Target, a cyclic nucleotide-binding domain-containing protein from Chloroflexota: MVEMMQQLEFTGGLPPHELDKLAAIASEVQFKSGEVIFREGDLGNRVYLIVEGQVALERHVPGRGRAVILTIGPGEICGWSALFSGQWKTSDARAVGPVRTIAIVAQNLLAACEADHDLGYLIMQRVATVIAGRLKSTRLQLLDIFASEPQLARKDA

Starting nanobody, numbered sequentially along its chain: QVQLVESGGGLVQAGGSLRLACIASGRTSIIKRMAWFRQAPGKEREFVAAINWARGLAYYGESVKGRFTISRDNAKNTVYLQMNRLKPEDTAVYFCAAAVLLYVNSMDPNQYDFWGQGTQVTVSS

Co-folded model of the target and the binder:
């Protein structure tokens, strides 16, 4: 477990004694191609670190079916909303091909962070950076949509 | 301000090899990750490979895994892409990119703050 975490960007920079604590609450979970990891609206209680493979974050769009919002790969975390007051997943997560993950129960991770504030700082700093990157990407995607559309001002408005 | 300049592109026969280089200049101390993306005519930009600058951890797109190797030389502020067993499908403009944030999606072009001009790679059958 610790050796696997050392190979992931999210955890690999952590001090060895902090990696030991994370390893004690982590388990390896695999998903087959096309398998759903979690669904939008689920009360998700786990976060997942991608060890190998790719995960598509998807939403159902009325009239269009399932749309891929974002694809994430090795070293990245998904399901992190379970660490905060967001008690439900905000998208579906689907394995694009075979996926290997490290899964941690969110309550156990929070308890470990509360018991060791040095670990808590390091984990929450990383999670905050993930959120900031997701926000940046969403904003840039919206700007691309506006740039590629005809003028949005309506003549009859 | 970070500037990225790619080199090493060209024409090569299928099955051949090329080595791309990307030299970073300016405020290179803020760089946390570097990556290669590629774009074929009429297609969207595709993730090729990324490397964590400090730790050298590398990630690859599925279509190039096992054939391409990303590496870096921190002293020269340079990232390399060794491309082996090239296929006609690898024909594209290859772009170097740099990010100032870690822990974000390495395959998402929107996570990269600085981009090179691109270098053409053409693989003939």
């Amino acid at each position: 477990m610790v050796e696997m975490m050392q190979q992931l960007e999210f955890t690999g920079g952590l001090p060895p004694h902090e990696l030991d604590k994370l390893a004690a609450i982590a388990s390896e979970v695999q998903f087959k191609s096309g398998e759903v990891i979690f669904r939008e609206g689920d009360l998700g209680n786990r976060v997942y670190l991608i060890v190998e493979g790719q995960v598509a974050l998807e939403r159902h769009v009325p009239g269009r079916g399932r749309a891929v919002i974002l694809t994430i790969g090795p070293g990245e975390i998904c399901g992190w909303s379970a660490l905060f007051s967001g008690q439900w997943k905000t998208s579906d997560a689907r394995a694009v091909g075979p996926v290997r993950t490290i899964a941690i129960v969110a309550q156990n991770l929070l308890a470990a962070c509360e018991a060791d504030h040095d670990l808590g700082y390091l984990i929450m700093q990383r999670v905050a950076t993930v959120i900031a990157g997701r926000l940046k990407s969403t904003r840039l995607q919206l700007l691309d949509i506006f740039a590629s559309e005809p003028q949005l001002a309506r003549k009859d408005a | 301000q970070v500037q990225l300049v790619e080199s090493g592109g060209g024409l090569v026969q299928a099955g051949g090899s090329l080595r791309l280089a990307c030299i970073a200049s300016g405020r290179t101390s803020i760089i946390k990750r570097m990556a290669w993306f590629r774009q074929a005519p009429g297609k969207e930009r595709e993730f090729v490979a990324a490397i964590n600058w400090a730790r050298g951890l590398a990630y690859y797109g599925e279509s190039v895994k096992g054939r391409f190797t990303i590496s870096r030389d921190n002293a020269k502020n340079t990232v390399y892409l060794q491309m082996n067993r090239l296929k006609p499908e690898d024909t594209a403009v290859y772009f170097c990119a740099a990010a100032v944030l870690l822990y974000v999606n390495s395959m998402d072009p929107n996570q990269y703050d600085f981009w090179g001009q691109g270098t053409q790679v053409t693989v003939s059958s």

All structures and outcomes here were computed, and none was checked by experiment.

## Round 1: Positions 33, 103 and 111

Arg33Lys in the binder's CDR1, with Tyr103Gln and Gln111Met in CDR3, gave a much poorer predicted binder. Originally, Arg33 formed a salt bridge with target Glu9, Tyr103 lay against target Glu9, Phe10, Arg126 and Thr129, and Gln111 hydrogen-bonded to target Gly133. The variant could not be placed reliably, and no single change could be blamed.

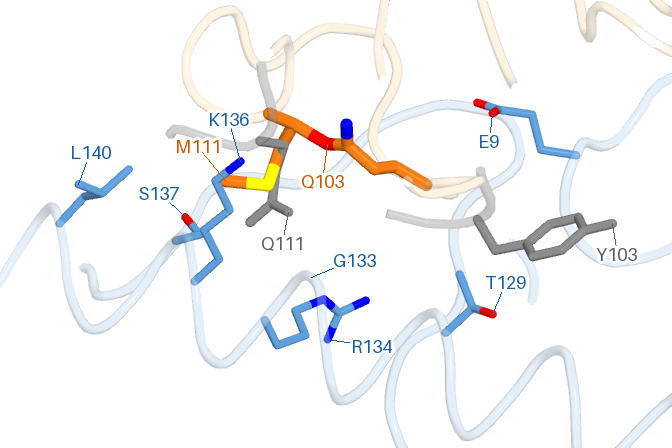
Tyr103Gln and Gln111Met near target Glu9, Thr129 and Gly133, with old side chains gray, new ones orange and target residues blue. In every panel, a dashed line is a polar contact in that particular model; some don't hold up in repeat predictions, and the text doesn't count them.

## Round 2: Position 105

Asn105Ser in CDR3 was computed to be favorable and entered the running best. Serine kept the hydrogen bond to target Thr71's backbone and traded contacts with target Ile72 and Glu76 for packing on Leu70. A smaller polar side chain may have fitted this strand better.

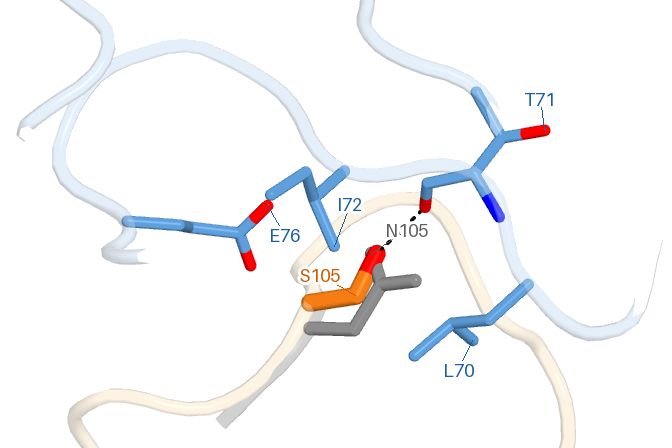
Asn105Ser beside target Leu70, Thr71, Ile72 and Glu76.

## Round 3: Positions 57, 59 and 105

Leu57Ile and Tyr59Ala in CDR2, combined with Ser105Trp, produced a poorer predicted binder. Ile57 still touched target Gln7, but Ala59 lost target Pro74. Tryptophan reached across to target Val130, Gly133 and Arg134 while giving up the Thr71 hydrogen bond, and binder Asn52 lost its bond to target Glu9. Broader packing apparently did not repay these losses.

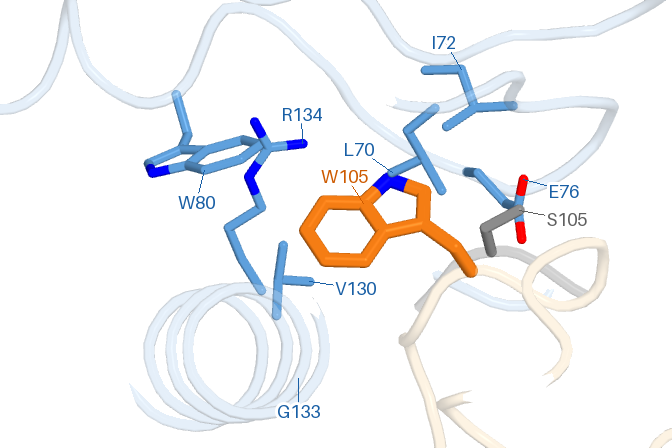
Ser105Trp among target Leu70, Ile72, Val130 and Arg134.

## Round 4: Position 106

Ser106Arg in CDR3 made a better predicted binder and was carried forward. Serine had offered only a backbone hydrogen bond to target Glu76. Arginine kept it, formed salt bridges with target Glu9 and Glu76, and hydrogen-bonded to target Pro74's backbone. A long, positive side chain between these carboxylates probably outweighed the loss of binder Tyr103's backbone bond to Glu9.

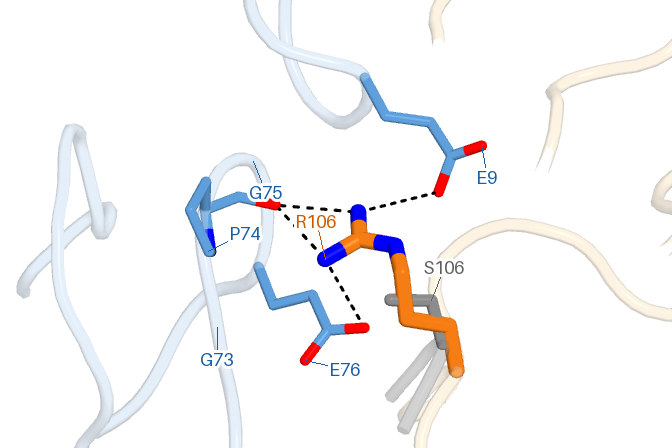
Ser106Arg with target Glu9, Pro74 and Glu76.

## Round 5: Positions 101, 102 and 103

Together, Leu101Asn, Leu102Lys and Tyr103Ala in CDR3 were computed to be strongly unfavorable. The leucines had rested on target Thr129 and Glu9, respectively, and the tyrosine had touched both and hydrogen-bonded to target Arg126. No dependable binding mode emerged, perhaps because so much nonpolar surface disappeared at once.

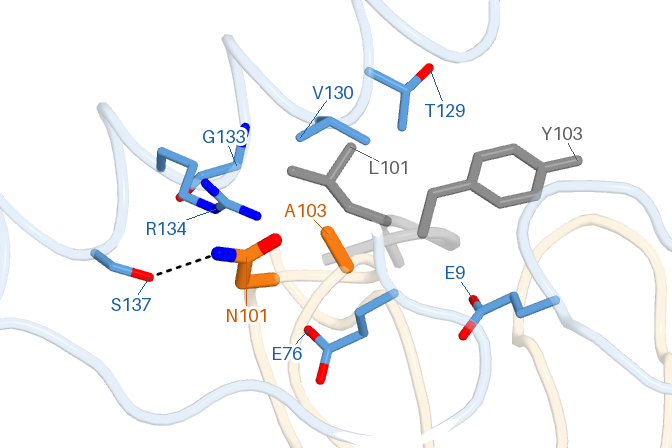
Tyr103Ala and Leu101Asn near target Glu9, Thr129 and Val130.

## Round 6: Position 107

Met107Ser in CDR3 left predicted binding about the same and was not adopted here. Methionine's packing on target Gln54 and Thr71 gave way to a hydrogen bond with Thr71's backbone, suggesting that bulk was dispensable.

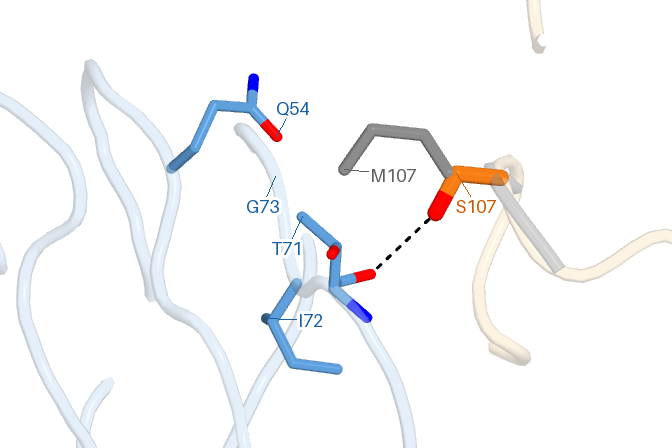
Met107Ser beside target Gln54 and Thr71.

## Round 7: Positions 55, 104 and 105

With Arg55Leu in CDR2 and Val104Ala and Ser105Pro in CDR3, the design became a poorer predicted binder. Leu55 stayed on target Gly12 but lost arginine's hydrogen bonds to the backbone of target Gln6 and Gly12. Ala104 lost valine's packing on target Thr129, and Pro105, lacking a hydrogen-bond donor, no longer bonded to target Thr71. Any of these losses could have contributed.

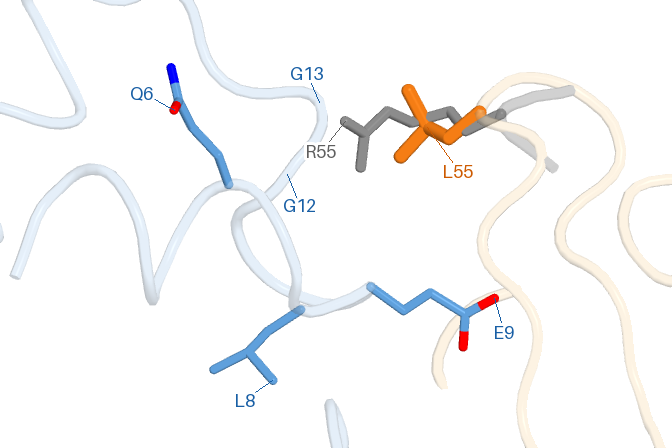
Arg55Leu near target Gln6 and Gly12.

## Round 8: Positions 100, 104 and 107

The CDR3 changes Val100Thr, Val104Thr and Met107Ser yielded a better predicted binder, which became the running best. Position 100 had no lasting target contact before or after. Thr104 only brushed target Thr129 and Gly133, where valine had packed, and Ser107 grazed target Thr71. Binder Leu57 gained packing on target Glu9, but the contacts did not clearly explain the improvement. Met107Ser had been neutral alone, and neither threonine was tested separately.

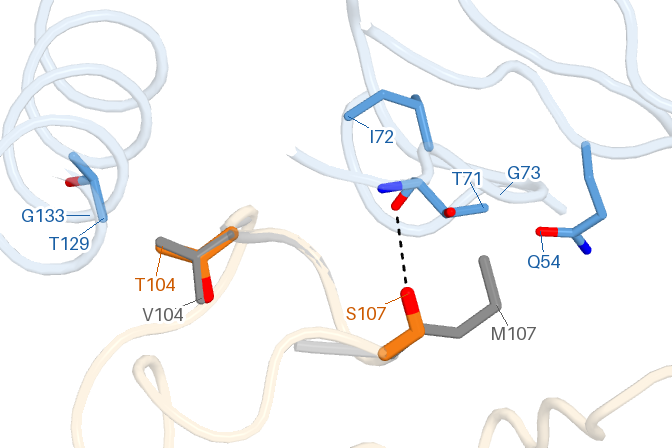
Val104Thr and Met107Ser near target Gln54, Thr71, Thr129 and Gly133.

## Round 9: Position 106

Arg106Asn was computed to be strongly unfavorable. Of arginine's contacts, the shorter, neutral asparagine retained only the backbone bond to target Glu76. Losing the salt bridges to target Glu9 and Glu76 was the likely cause, and neighboring binder Ser105 also came off target Leu70.

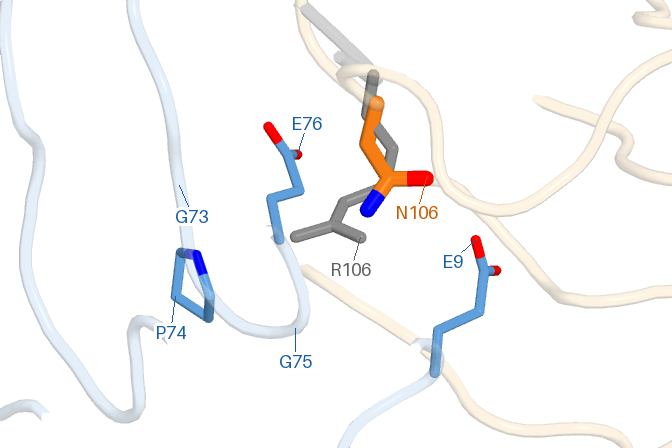
Arg106Asn with target Glu9, Pro74 and Glu76.

## Round 10: Position 102

Leu102Ile made no appreciable difference to predicted binding and was not kept. Leucine had packed on target Glu9, whereas its isomer just skimmed Glu9 and target Thr129. Close packing here seemed to matter little.

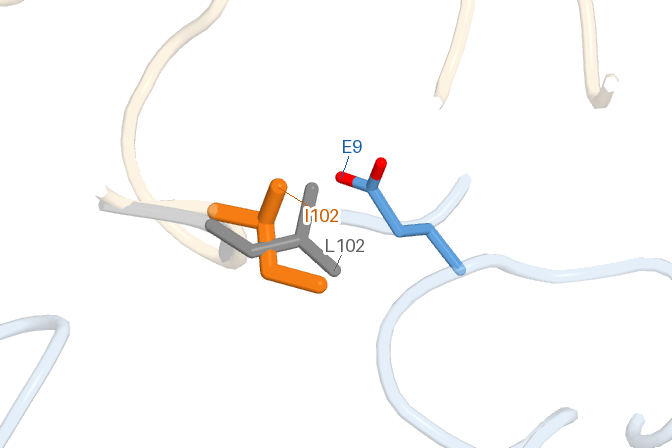
Leu102Ile beside target Glu9.

## Round 11: Position 59

A much poorer predicted binder resulted from Tyr59Asp. Tyrosine had hydrogen-bonded to target Glu9's backbone and packed on Glu9 and target Pro74. Aspartate kept only Pro74, and binder Leu57 and Leu102 also lost Glu9. A negative charge near that glutamate may have disturbed the surrounding contacts.

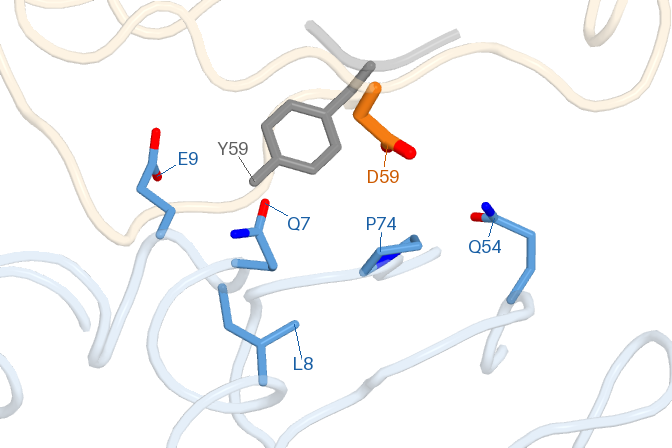
Tyr59Asp near target Glu9 and Pro74.

## Round 12: Position 106

Arg106Glu, a charge reversal, was computed to be highly unfavorable. It put a carboxylate close to target Glu9 and Glu76, presumably replacing arginine's salt bridges with repulsion. The hydrogen bond to target Pro74 vanished too.

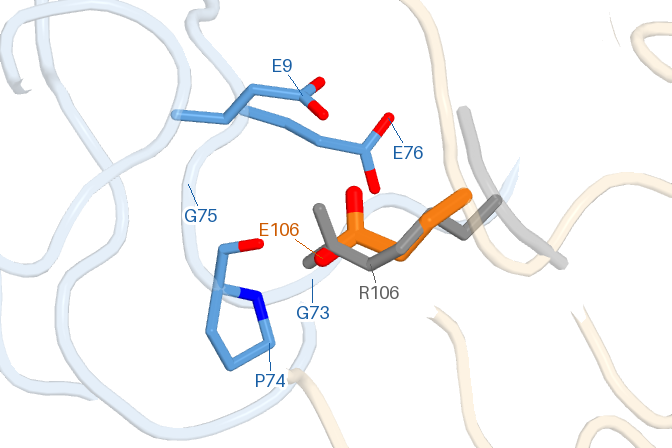
Arg106Glu with target Glu9 and Glu76.

## Round 13: Position 59

Tyr59Asn was computed to be roughly neutral, and the running best kept tyrosine. Asparagine lost the contacts with target Glu9 and only grazed target Pro74. Because it resembles aspartate in size but is uncharged, the comparison suggested that Tyr59Asp had suffered from its charge more than from the missing ring.

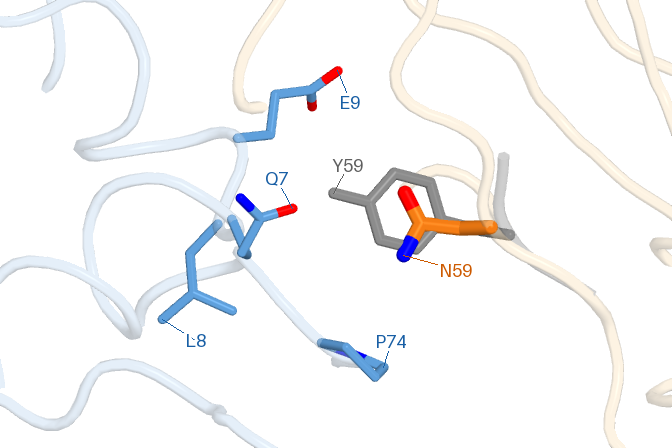
Tyr59Asn near target Glu9 and Pro74.

## Round 14: Position 106

Arg106His gave a poorer predicted binder. Histidine hydrogen-bonded to target Glu9 and Glu76, but lacked arginine's salt bridges and its bond to target Pro74. Being mostly uncharged yet still engaging both carboxylates may explain why it cost less than asparagine or glutamate.

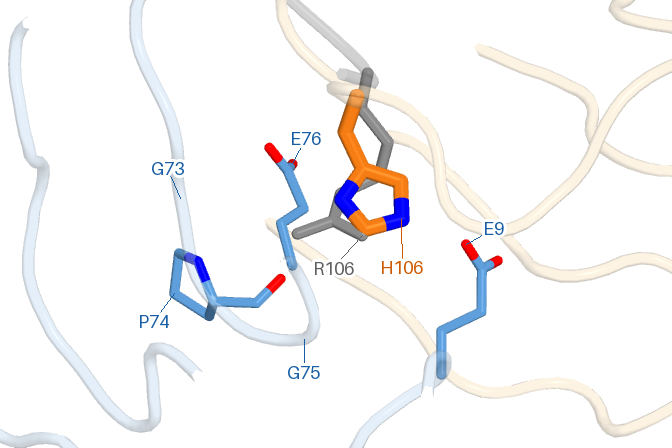
Arg106His with target Glu9, Pro74 and Glu76.

## Round 15: Position 33

In CDR1, Arg33Gln was computed to be unfavorable. The salt bridge with target Glu9 disappeared, and glutamine found no stable partner. Binder Tyr103 also lost its hydrogen bond to target Arg126. Glu9 thus appeared to benefit from this arginine even with binder Arg106 present.

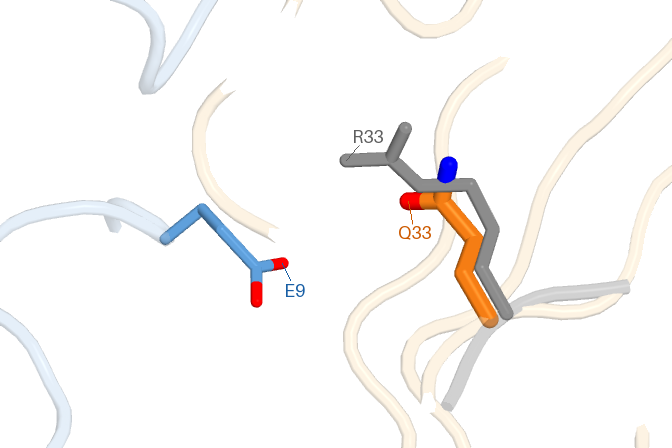
Arg33Gln beside target Glu9.

## Round 16: Position 108

The CDR3 change Asp108Tyr led to a poorer predicted binder. Both side chains packed on target Leu70, but tyrosine exchanged aspartate's hydrogen bond to target Ser137 for packing and a backbone bond at target Thr71. The short polar link to Ser137's helix may have been worth more than added contact with the strand.

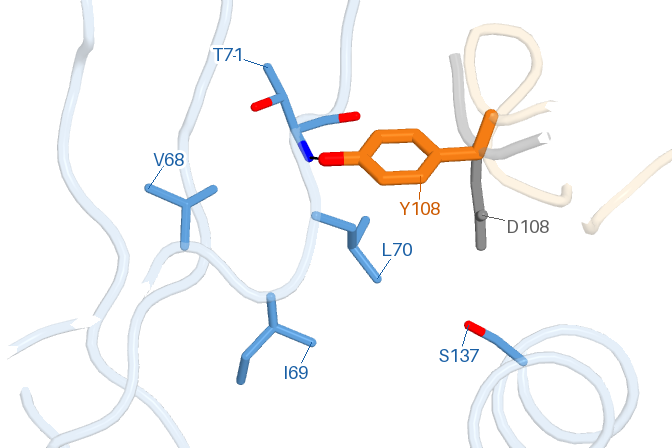
Asp108Tyr near target Leu70, Thr71 and Ser137.

## Round 17: Positions 55, 103 and 106

Combining Arg55Asn, Tyr103Phe and Arg106Leu was computed to be strongly unfavorable. Asn55 lost the hydrogen bond to target Gln6. Phe103 preserved the ring's packing but, without a hydroxyl, lost the bond to target Arg126. Leu106 could form no salt bridges with target Glu9 or Glu76, a plausible major cost given the single changes at 106, though it was not isolated here.

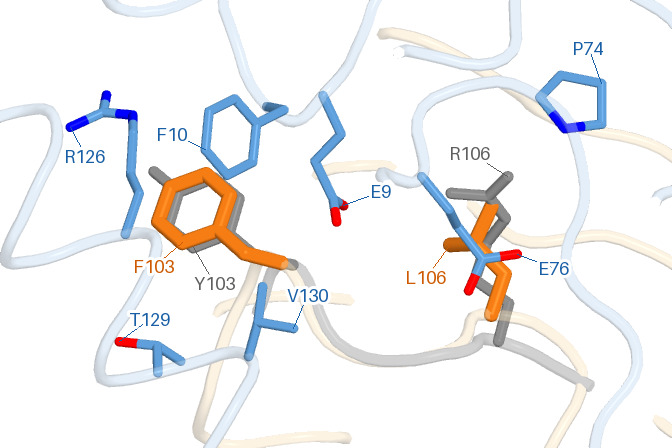
Tyr103Phe and Arg106Leu among target Glu9, Phe10, Glu76 and Arg126.

## Round 18: Positions 102, 103 and 108

Leu102Gly, Tyr103Ser and Asp108Thr made a much poorer predicted binder. Gly102 and Ser103 made only glancing contact with target Glu9, and the tyrosine's contacts with target Phe10, Arg126 and Thr129 were gone. Thr108 stayed on target Leu70 but lost Ser137. The shrunken side chains probably left the interface underfilled, though their separate costs were unknown.

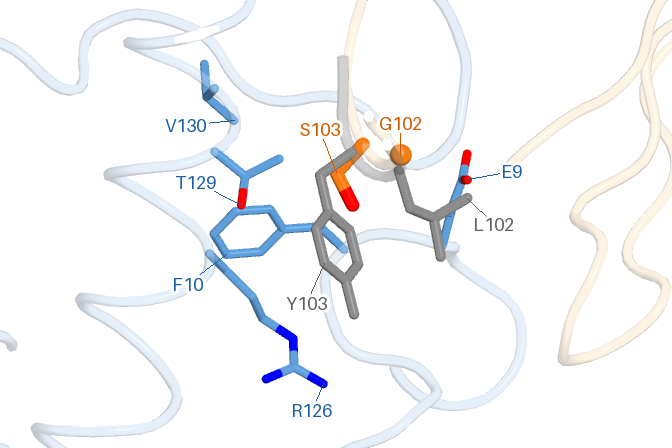
Tyr103Ser and Leu102Gly near target Glu9, Phe10, Arg126 and Thr129.

## What the predictions favored

The best design came from round 8 and carried Val100Thr, Val104Thr, Asn105Ser, Ser106Arg and Met107Ser. It was a much better predicted binder than the start, with a confidently modelled interface.

Final sequence: QVQLVESGGGLVQAGGSLRLACIASGRTSIIKRMAWFRQAPGKEREFVAAINWARGLAYYGESVKGRFTISRDNAKNTVYLQMNRLKPEDTAVYFCAAATLLYTSRSDPNQYDFWGQGTQVTVSS

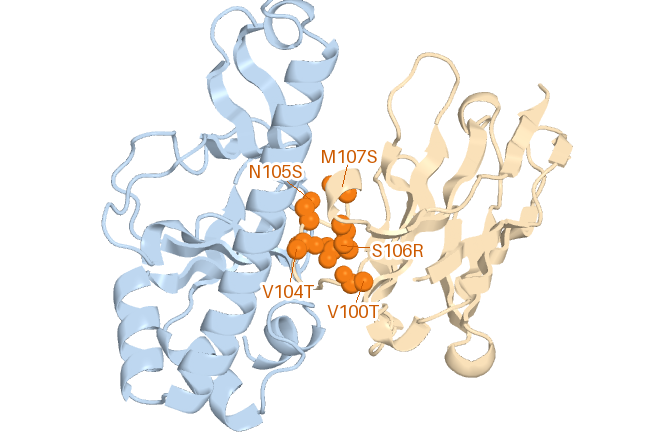
The final complex, with the target pale blue, the binder pale orange and side chains that differ from the start as orange spheres.

Above all, the predictions favored positive charge at the target's acidic patch, with binder Arg106 bridging Glu9 and Glu76 and binder Arg33 also pairing with Glu9. They preferred a small polar serine at binder position 105, against target Thr71's backbone, and aspartate at 108, bonding to target Ser137. Binder Tyr103 lay across target Glu9, Phe10, Arg126 and Thr129, and every design that replaced it was a much poorer predicted binder, although it was never changed alone.

The binder tolerated asparagine at 59, isoleucine at 102 and serine at 107. The predictions argued against acidic side chains at 59 or 106, against neutral replacements for Arg33 or Arg106, and against stripping the large side chains from positions 101 to 103 together.